The target is a bacterial globin domain-containing protein.

Target sequence: MSLTTRQKQLVQQSFAKVEPIAEQAAEIFYTTLFEYDPSLKRLFKNSIKSQGQKLMATLKIAVNSLDDLDGLVPVLHKLAERHVGYGVKAQHFTFVGNALLYTLKKGLGSEWNQELREAWINVFRLVATVMKSHAFNTKH

Starting binder sequence: DEEELRNYASIFLALYRRAKREERRGNRRRARFYYSLSIFYFLLLVISAKYLGYTAEEIDEIIRSA

In silico complex, binder last:
């Protein structure tokens, strides 16, 4: 995967700055989703606060494991074949990526800049590449 | 914990089913939205489960039982 050491540091350091305001960050993310589709509220059995805490904890794991994302590919491929039909495409990930970028921009305020935006976009591209390899490597 | 994994799996499946439904109805924009979010929760499930030491087979069972 093609993240530079600098980009990994930027992503990890910026996420650490969002962690003290994780509840606010999660609220921004879910508000963005619910503005798009209010019916999503029914999918969350727990409170949005509880769901946001879990989301932020899982994102922390992902951010701290950026070097291990290639190790996820075999597991993702095996599970996607069984549970995600052929025809899912990398461009299907764009909406969530944009919602996450917006959340980070709002949460970081003046600390958000172009270099940091590019680093986070590269993380999302890495994720999209993993999902794309499944979608395009699968034969009908 | 395993309850968290089951919650992610439930959300993933619900969103995936919504995506397929909207796709059949020809609602491409809504289908892409639900696919995007379903894939996100699928990734959250796998990342969290792998961190907790679950095997691919154990994750598969969580999804099938959700």
């Amino acid at each position: 995967m093609s993240l530079t050491t600098r980009q990994k540091q930027l992503v990890q350091q910026s996420f650490a700055k969002v962690e003290p305001i994780a509840e606010q960050a999660a609220e921004i993310f879910y508000t963005t989703l619910f503005e798009y589709d209010p019916s999503l509220k029914r999918l969350f059995k727990n409170s949005i606060k509880s769901q946001g805490q879990k989301l932020m904890a899982t994102l922390k794991i992902a951010v701290n494991s950026l070097d291990d994302l290639d190790g996820l590919v075999p597991v993702l491929h095996k599970l996607a074949e069984r549970h995600v039909g052929y025809g899912v495409k990398a461009q299907h990930f764009t909406f969530v990526g944009n919602a996450l970028l917006y959340t980070l921009k709002k949460g970081l305020g003046s600390e958000w800049n172009q270099e940091l935006r590019e680093a986070w976009i590269n993380v999302f591209r890495l994720v999209a590449t993993v999902m794309k390899s499944h979608a395009f490597n699968t034969k009908h | 914990d395993e309850e968290e994994l089951r919650n992610y799996a439930s959300i993933f499946l619900a969103l995936y089913r919504r995506a397929k439904r909207e796709e059949r109805r020809g609602n491409r924009r809504r289908a892409r939205f639900y696919y995007s979010l379903s894939i996100f929760y699928f990734l959250l499930l796998v990342i969290s489960a792998k961190y907790l030491g679950y095997t691919a087979e154990e994750i598969d069972e969580i999804i099938r039982s959700a």

All structures and effects on binding described here are computed rather than measured, so they may be mistaken.

## Mutant 1

Y41F/L43I/I63L is predicted to bind worse than the starting design, which remains the incumbent. On binder helix 2, Phe41 still meets target Phe44 but lacks the hydroxyl that bonded to target Tyr30. Binder Ile43 keeps target Met131 while losing Leu76 and Phe93, and Leu63 on helix 3 preserves the contact with target His83. Either the missing hydrogen bond or the thinner packing could be responsible.

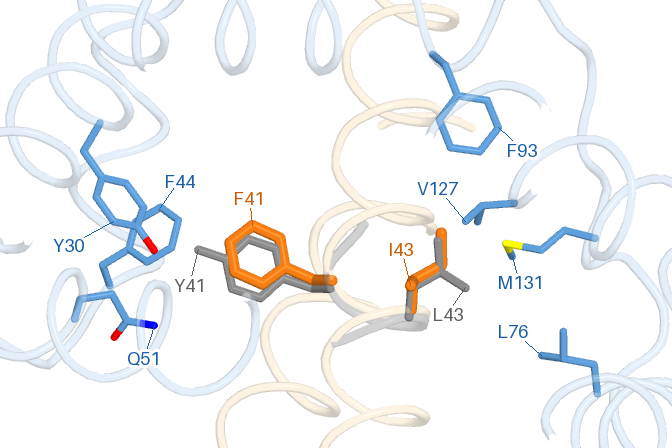
L43I and Y41F, with old side chains in gray, new ones in orange, and target residues including Tyr30, Phe44 and Met131 in blue. In every panel, a dashed line is a polar contact in that particular model; the text goes by what most predictions agree on, which may be fewer bonds.

## Mutant 2

With R30Y/L37W, predicted binding is far worse. Both changes lie on helix 2. Binder Tyr30 trades a salt bridge to target Asp37 for contact with target Tyr36. Binder Trp37 reaches target Phe29 and Ala99 but leaves Leu40. The lost charge pair may matter, and tryptophan may be too bulky for this hydrophobic patch.

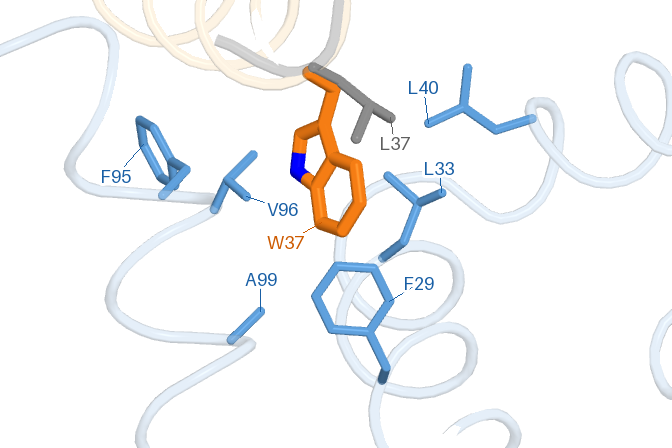
L37W among target Phe29, Leu33, Leu40, Val96 and Ala99.

## Mutant 3

N7Q/I11S/R18D/I47Y is predicted to bind far worse, and no reliable complex emerges. In the incumbent, helix 1 residues Asn7 and Arg18 hydrogen-bond to target Gln51 and Ser39, while binder Ile11 covers target Phe44. Disturbing these while placing a large ring beside target Thr58, Ile61 and Ala62 may be more than the interface can absorb.

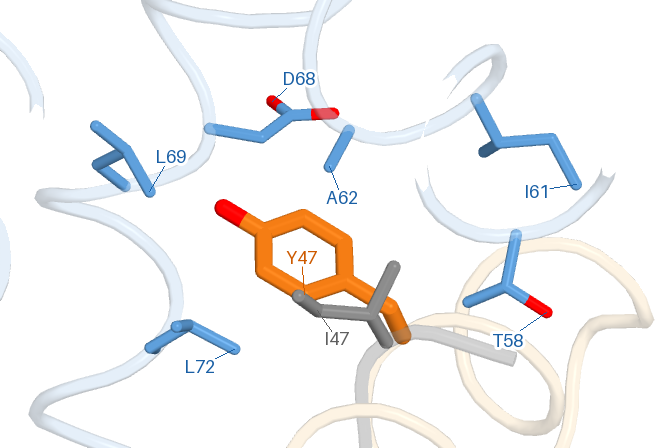
I47Y near target Thr58, Ile61, Ala62 and Leu72.

## Mutant 4

I39L/L43I leaves predicted binding about the same and is not kept. On helix 2, Leu39 meets target Val88 and Phe93 just as isoleucine did. Binder Ile43 retains target Phe93 but gives up Leu76 and Met131. This nonpolar region seems to tolerate different branching, which shifts suspicion in mutant 1 toward the other changes.

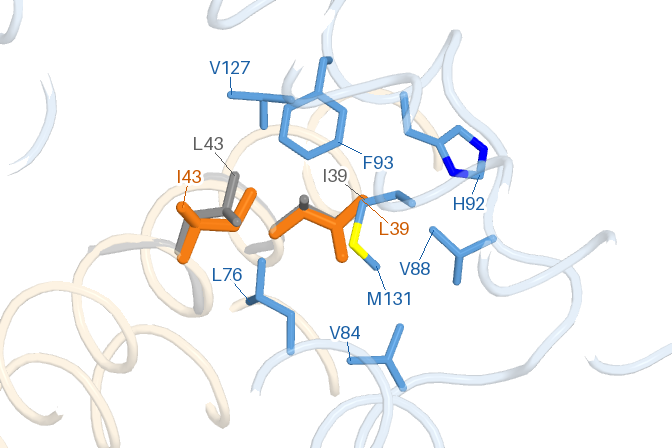
I39L and L43I with target Leu76, Val88, Phe93 and Met131.

## Mutant 5

E4A/R18V/V46E/I47L is expected to bind about as well as the incumbent, which stays. The helix 1 changes remove hydrogen bonds to target Thr58 and Ser39. On helix 2, Glu46 leaves target Leu76 and forms a salt bridge with target Lys78, while Leu47 settles against target Ala62 and Val75. The gains and losses may cancel.

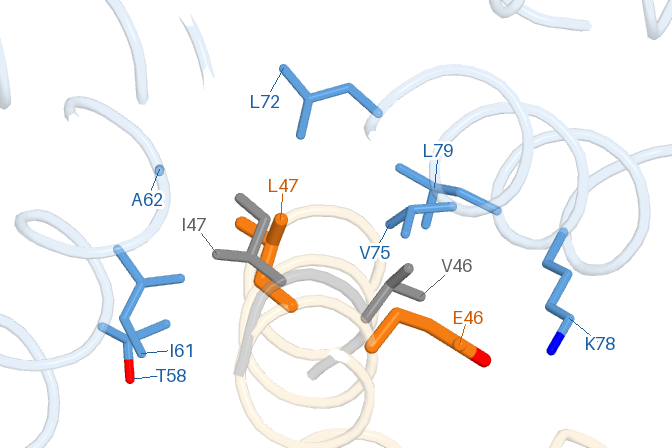
I47L and V46E beside target Ala62, Val75 and Lys78.

## Mutant 6

The pair R30K/Y41F is predicted to bind worse. Lysine keeps the positive charge at binder position 30 but fails to hold the salt bridge to target Asp37, perhaps because it lacks arginine's reach. Binder Phe41 again loses the bond to target Tyr30. Each change looks conservative, yet each removes a specific polar contact.

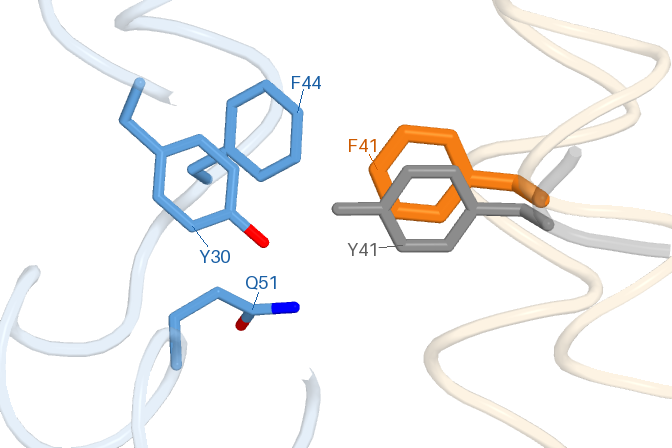
Y41F with target Tyr30, Phe44 and Gln51.

## Mutant 7

For I39V/Y41F, the prediction is far worse binding. Binder Val39 keeps target Val88 and Phe93 and adds His92, while binder Phe41 rests against target Tyr30 without a hydrogen bond. On helix 1, Phe12 and Tyr16 lose their hold on target Val84. Mutant 6 shows similar losses, so the contacts do not explain the larger drop.

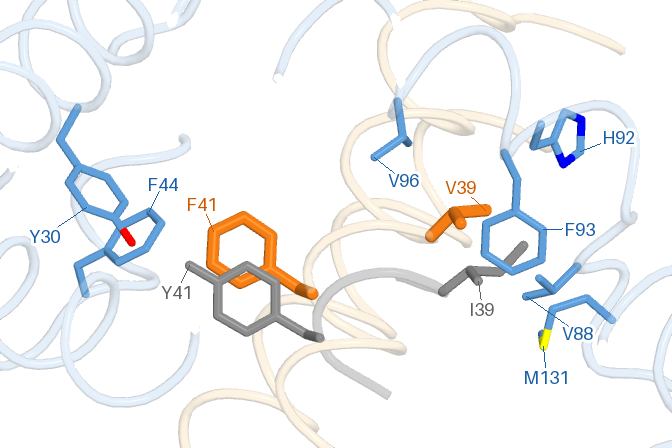
I39V and Y41F with target Tyr30, Phe44, Val88, His92 and Phe93.

## Mutant 8

Y8W/F12Y/A14D/Y41F is predicted to bind worse. On helix 1, Trp8 lies against target Lys54 and Leu55 but forfeits tyrosine's hydrogen bonds to Thr58 and the Lys54 backbone. Binder Tyr12 loses target Val84, and Asp14 brings a charge up to the target's nonpolar Leu43. Every mutant carrying Y41F has fallen behind, suggesting that its missing hydroxyl matters, although the change has not been isolated.

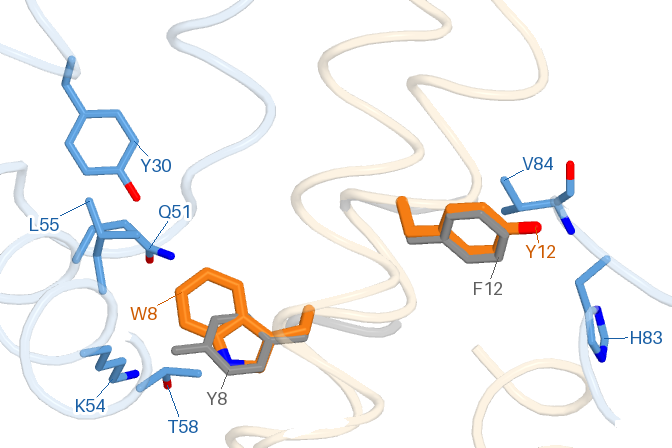
Y8W and F12Y near target Lys54, Leu55, Thr58, His83 and Val84.

## Mutant 9

Predicted binding is far worse for R29V/L44F/I47Q/D60S, which cannot be placed on the target with confidence. The incumbent's Leu44 and Ile47, on helix 2, fit against target Leu55, Thr58, Ile61 and Ala62, where a larger ring or a polar amide may sit poorly. On helix 3, serine cannot reproduce Asp60's salt bridge to target Arg82.

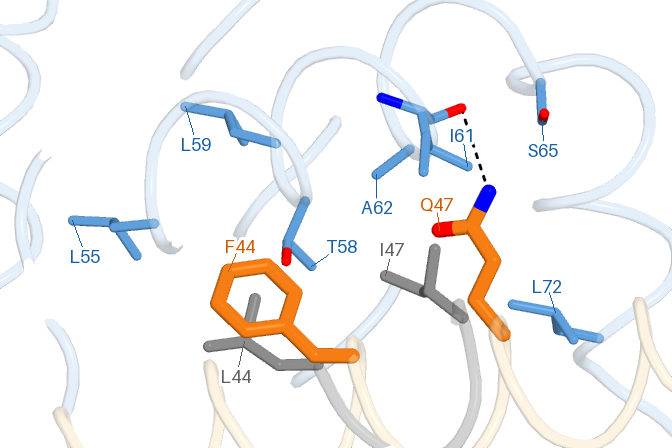
I47Q and L44F beside target Leu55, Thr58, Ile61 and Ala62.

## Mutant 10

I11L/I39L/K50V is predicted to bind better and becomes the incumbent. On helix 1, Leu11 adds target Leu43 to its contact with Phe44. On helix 2, Leu39 keeps target Phe93 and exchanges Val88 for Val84 and His92. Binder Val50 replaces a charged side chain beside target Leu72 and also reaches Val75. Broader hydrophobic coverage plausibly explains the gain, though no single change can be credited.

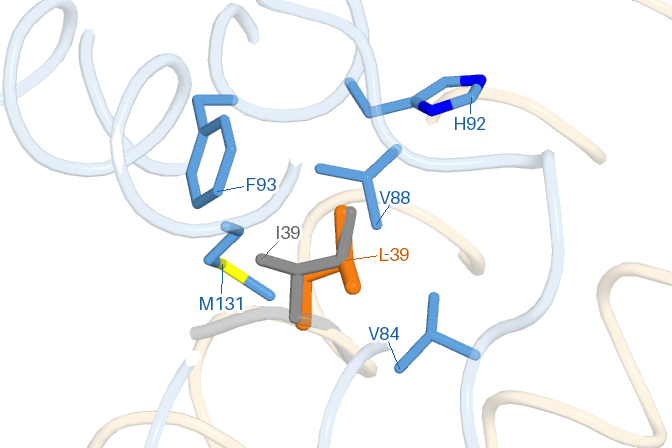
I39L among target Val84, Val88, His92 and Phe93.

## Mutant 11

S36I/F40V/E57R/D60H is expected to bind far worse than the new incumbent and yields no trustworthy structure. Binder Ser36 lies close enough to hydrogen-bond with the target backbone at His92 and Val96, probably leaving little room for isoleucine. Valine removes the ring that binder Phe40 sets against target Phe29 and Leu55. Helix 3 also loses the acids that pair with target Lys78 and Arg82.

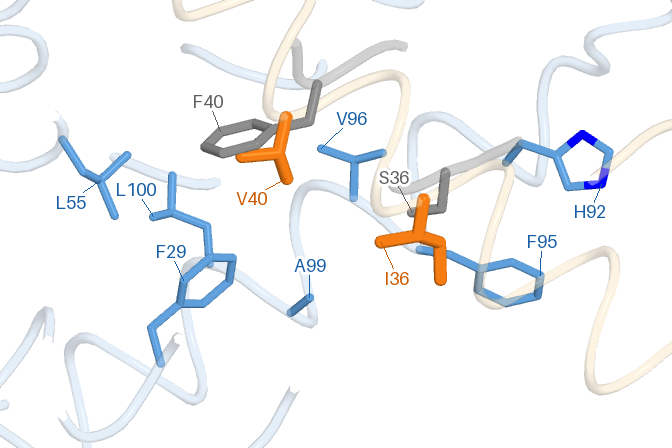
S36I and F40V with target Phe29, Leu55, His92 and Val96.

## Mutant 12

With Y35S/L37M/I59Y, the design is predicted to bind worse. On helix 2, Ser35 gives up the ring contact with target His92 for a backbone hydrogen bond with target Tyr86, and the flexible Met37 loses target Leu33. Tyr59 on helix 3 extends from target Leu79 to Arg82 and His83, but the added contact apparently does not compensate.

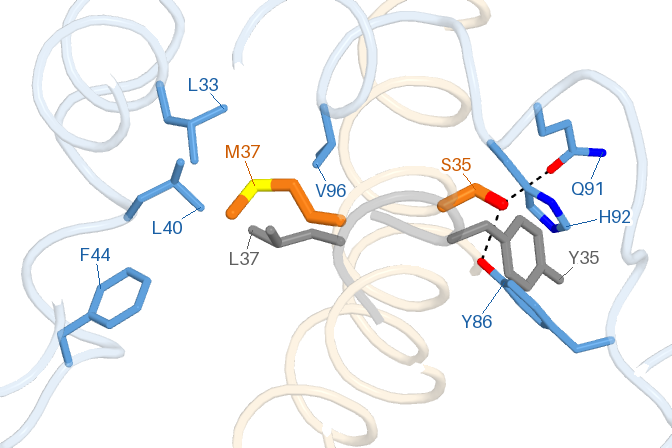
L37M and Y35S near target Leu33, Leu40, Tyr86 and His92.

## Mutant 13

Y35L/S36F/F42S/A56P has far worse predicted binding, and its placement on the target is uncertain. A bulky group again replaces binder Ser36. Binder Phe42, which spanned target Leu76, Leu79, Ala80, Val84 and Met131, shrinks to a polar serine. Crowding at one site and a cavity at the other are plausible causes, and proline may also disturb helix 3.

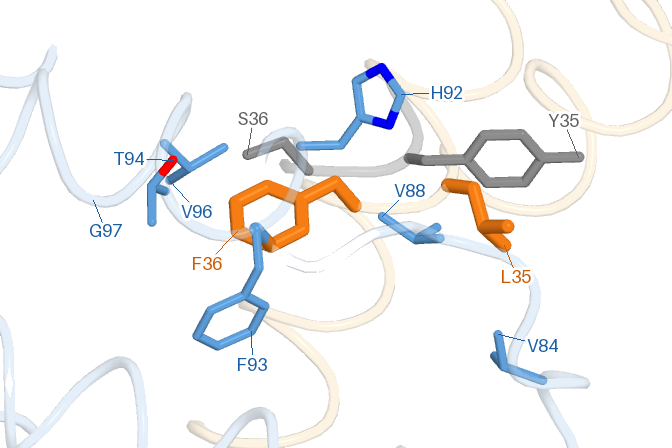
S36F and Y35L beside target Val88, His92, Phe93 and Val96.

## Mutant 14

A14V/I47V/S48A/L52A is predicted to bind better, and all four changes carry forward. On helix 1, Val14 turns a glancing contact with target Leu43 into a firm one. On helix 2, the smaller Val47 keeps target Thr58, Ile61, Ala62 and Leu72. Binder Ala48 only grazes the target and Ala52 makes no lasting contact, so any benefit from them may reflect alanine's preference for helices.

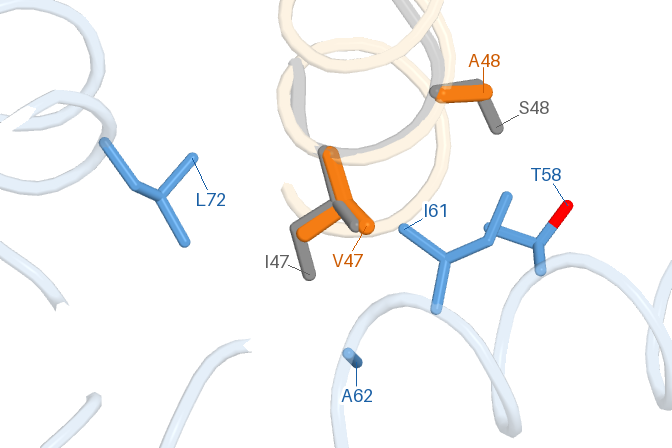
I47V and S48A with target Thr58, Ile61, Ala62 and Leu72.

## Mutant 15

E22A/Y51H makes little difference to predicted binding, so the incumbent stands. Position 22 on helix 1 does not engage the target with either side chain. His51 on helix 2 leans on target Ile61 as tyrosine did, suggesting that either ring serves there.

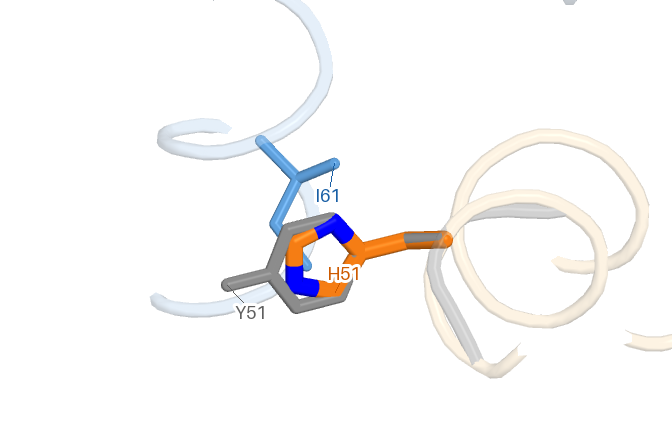
Y51H beside target Ile61.

## Mutant 16

E4Y/Y34F/Y35N/F40E is predicted to bind far worse. Binder Glu40 retains only target Val96 from a pocket that also includes Phe29, Leu55 and Leu59, and burying a charge there is probably costly. The other changes may add to the penalty: binder Tyr4 and Phe34 lose hydrogen bonds to target Thr58 and Asp37, and binder Asn35 moves from target His92 to Tyr86.

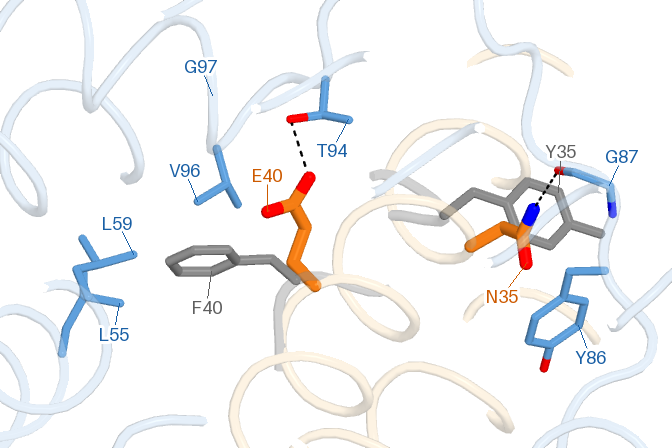
F40E and Y35N with target Leu55, Leu59, Tyr86 and Val96.

## Mutant 17

For L11F/F40V/E57K, modelled binding is far worse. Binder Phe11 gains target Gln51, but binder Val40 falls short of target Phe29, Leu55 and Leu59, suggesting that this pocket needs size as well as hydrophobicity. The charge reversal at binder position 57 also removes salt bridges to target Lys78 and Arg82.

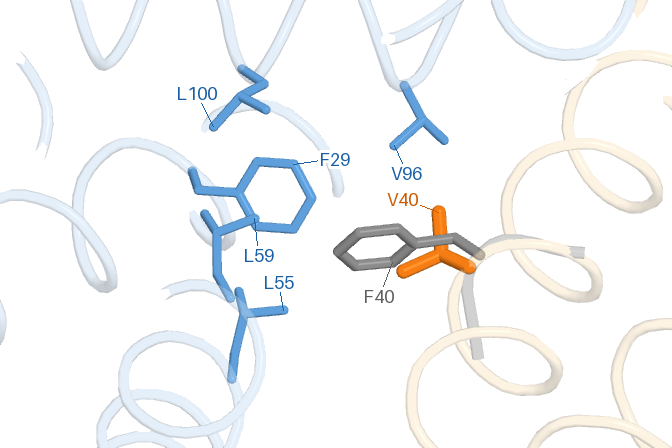
F40V among target Phe29, Leu55, Leu59 and Val96.

## Mutant 18

E23R/Y51H is predicted to bind better and takes over as the incumbent. Binder His51 keeps target Ile61, Arg23 on helix 1 has no persistent target partner, and binder Tyr35 picks up target Val84. Since Y51H brought no gain in mutant 15, E23R may be helping indirectly, but the contacts offer little explanation.

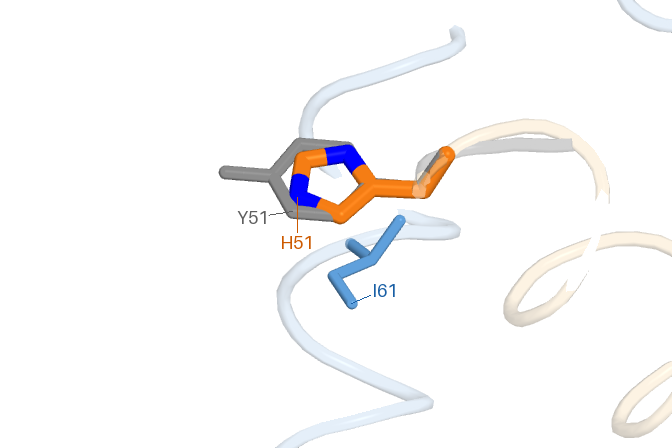
Y51H next to target Ile61.

## Mutant 19

Y35V/L37F is expected to bind about equally well and is not adopted. On helix 2, Val35 holds target His92 but loses Val84. Binder Phe37 keeps target Leu33 and trades Leu40 and Val96 for Phe29 and Phe95. One set of hydrophobic contacts seems to substitute for another.

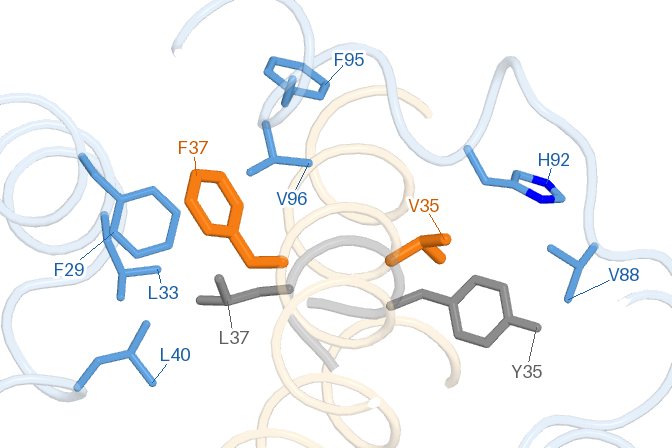
L37F and Y35V with target Phe29, Leu33, His92 and Phe95.

## What the predictions favor

The best design is mutant 18, which is predicted to bind far better than the start and carries I11L/A14V/E23R/I39L/I47V/S48A/K50V/Y51H/L52A.

Final binder sequence: DEEELRNYASLFLVLYRRAKRERRRGNRRRARFYYSLSLFYFLLLVVAAVHAGYTAEEIDEIIRSA

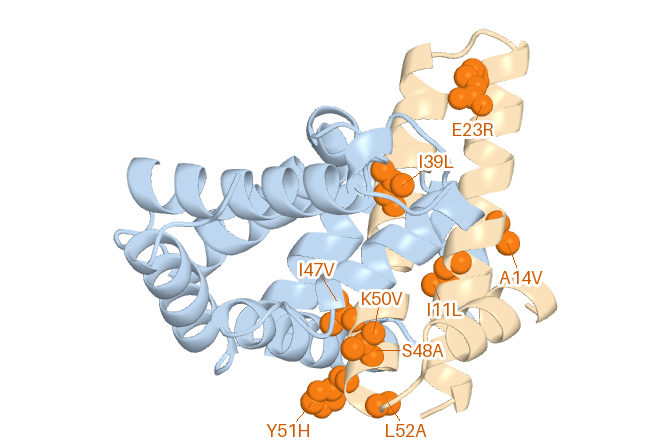
The final complex, with the target in pale blue, the binder in pale orange and side chains that differ from the start as orange spheres.

The predictions favor a largely hydrophobic face on binder helix 2, though the changes came in groups and each position's role is inferred. Large aromatic side chains suit binder position 40, against target Phe29, Leu55, Leu59 and Val96, and position 42, against target Leu76, Leu79 and Met131. Leucines fit at binder positions 37, 39, 43 and 44, with some freedom of shape at the first three, and compact valines suit 47 and 50. On helix 1, Leu11 and Val14 cover the patch formed by target Leu43 and Phe44.

Around this core, the predictions favor keeping specific polar partners. Binder Ser36 fits against the target backbone, binder Tyr41 and Tyr8 hydrogen-bond to target Tyr30 and Thr58, and binder Arg30 pairs with target Asp37. On helix 3, Glu57 and Asp60 complement target Lys78 and Arg82.

The binder changes to avoid are those that recur in mutants predicted to bind worse: bulk at 36, a small or charged residue at 40, loss of the hydroxyl at 41, replacement of Arg30, a larger polar side chain at 47, and removal of the acids at 57 and 60.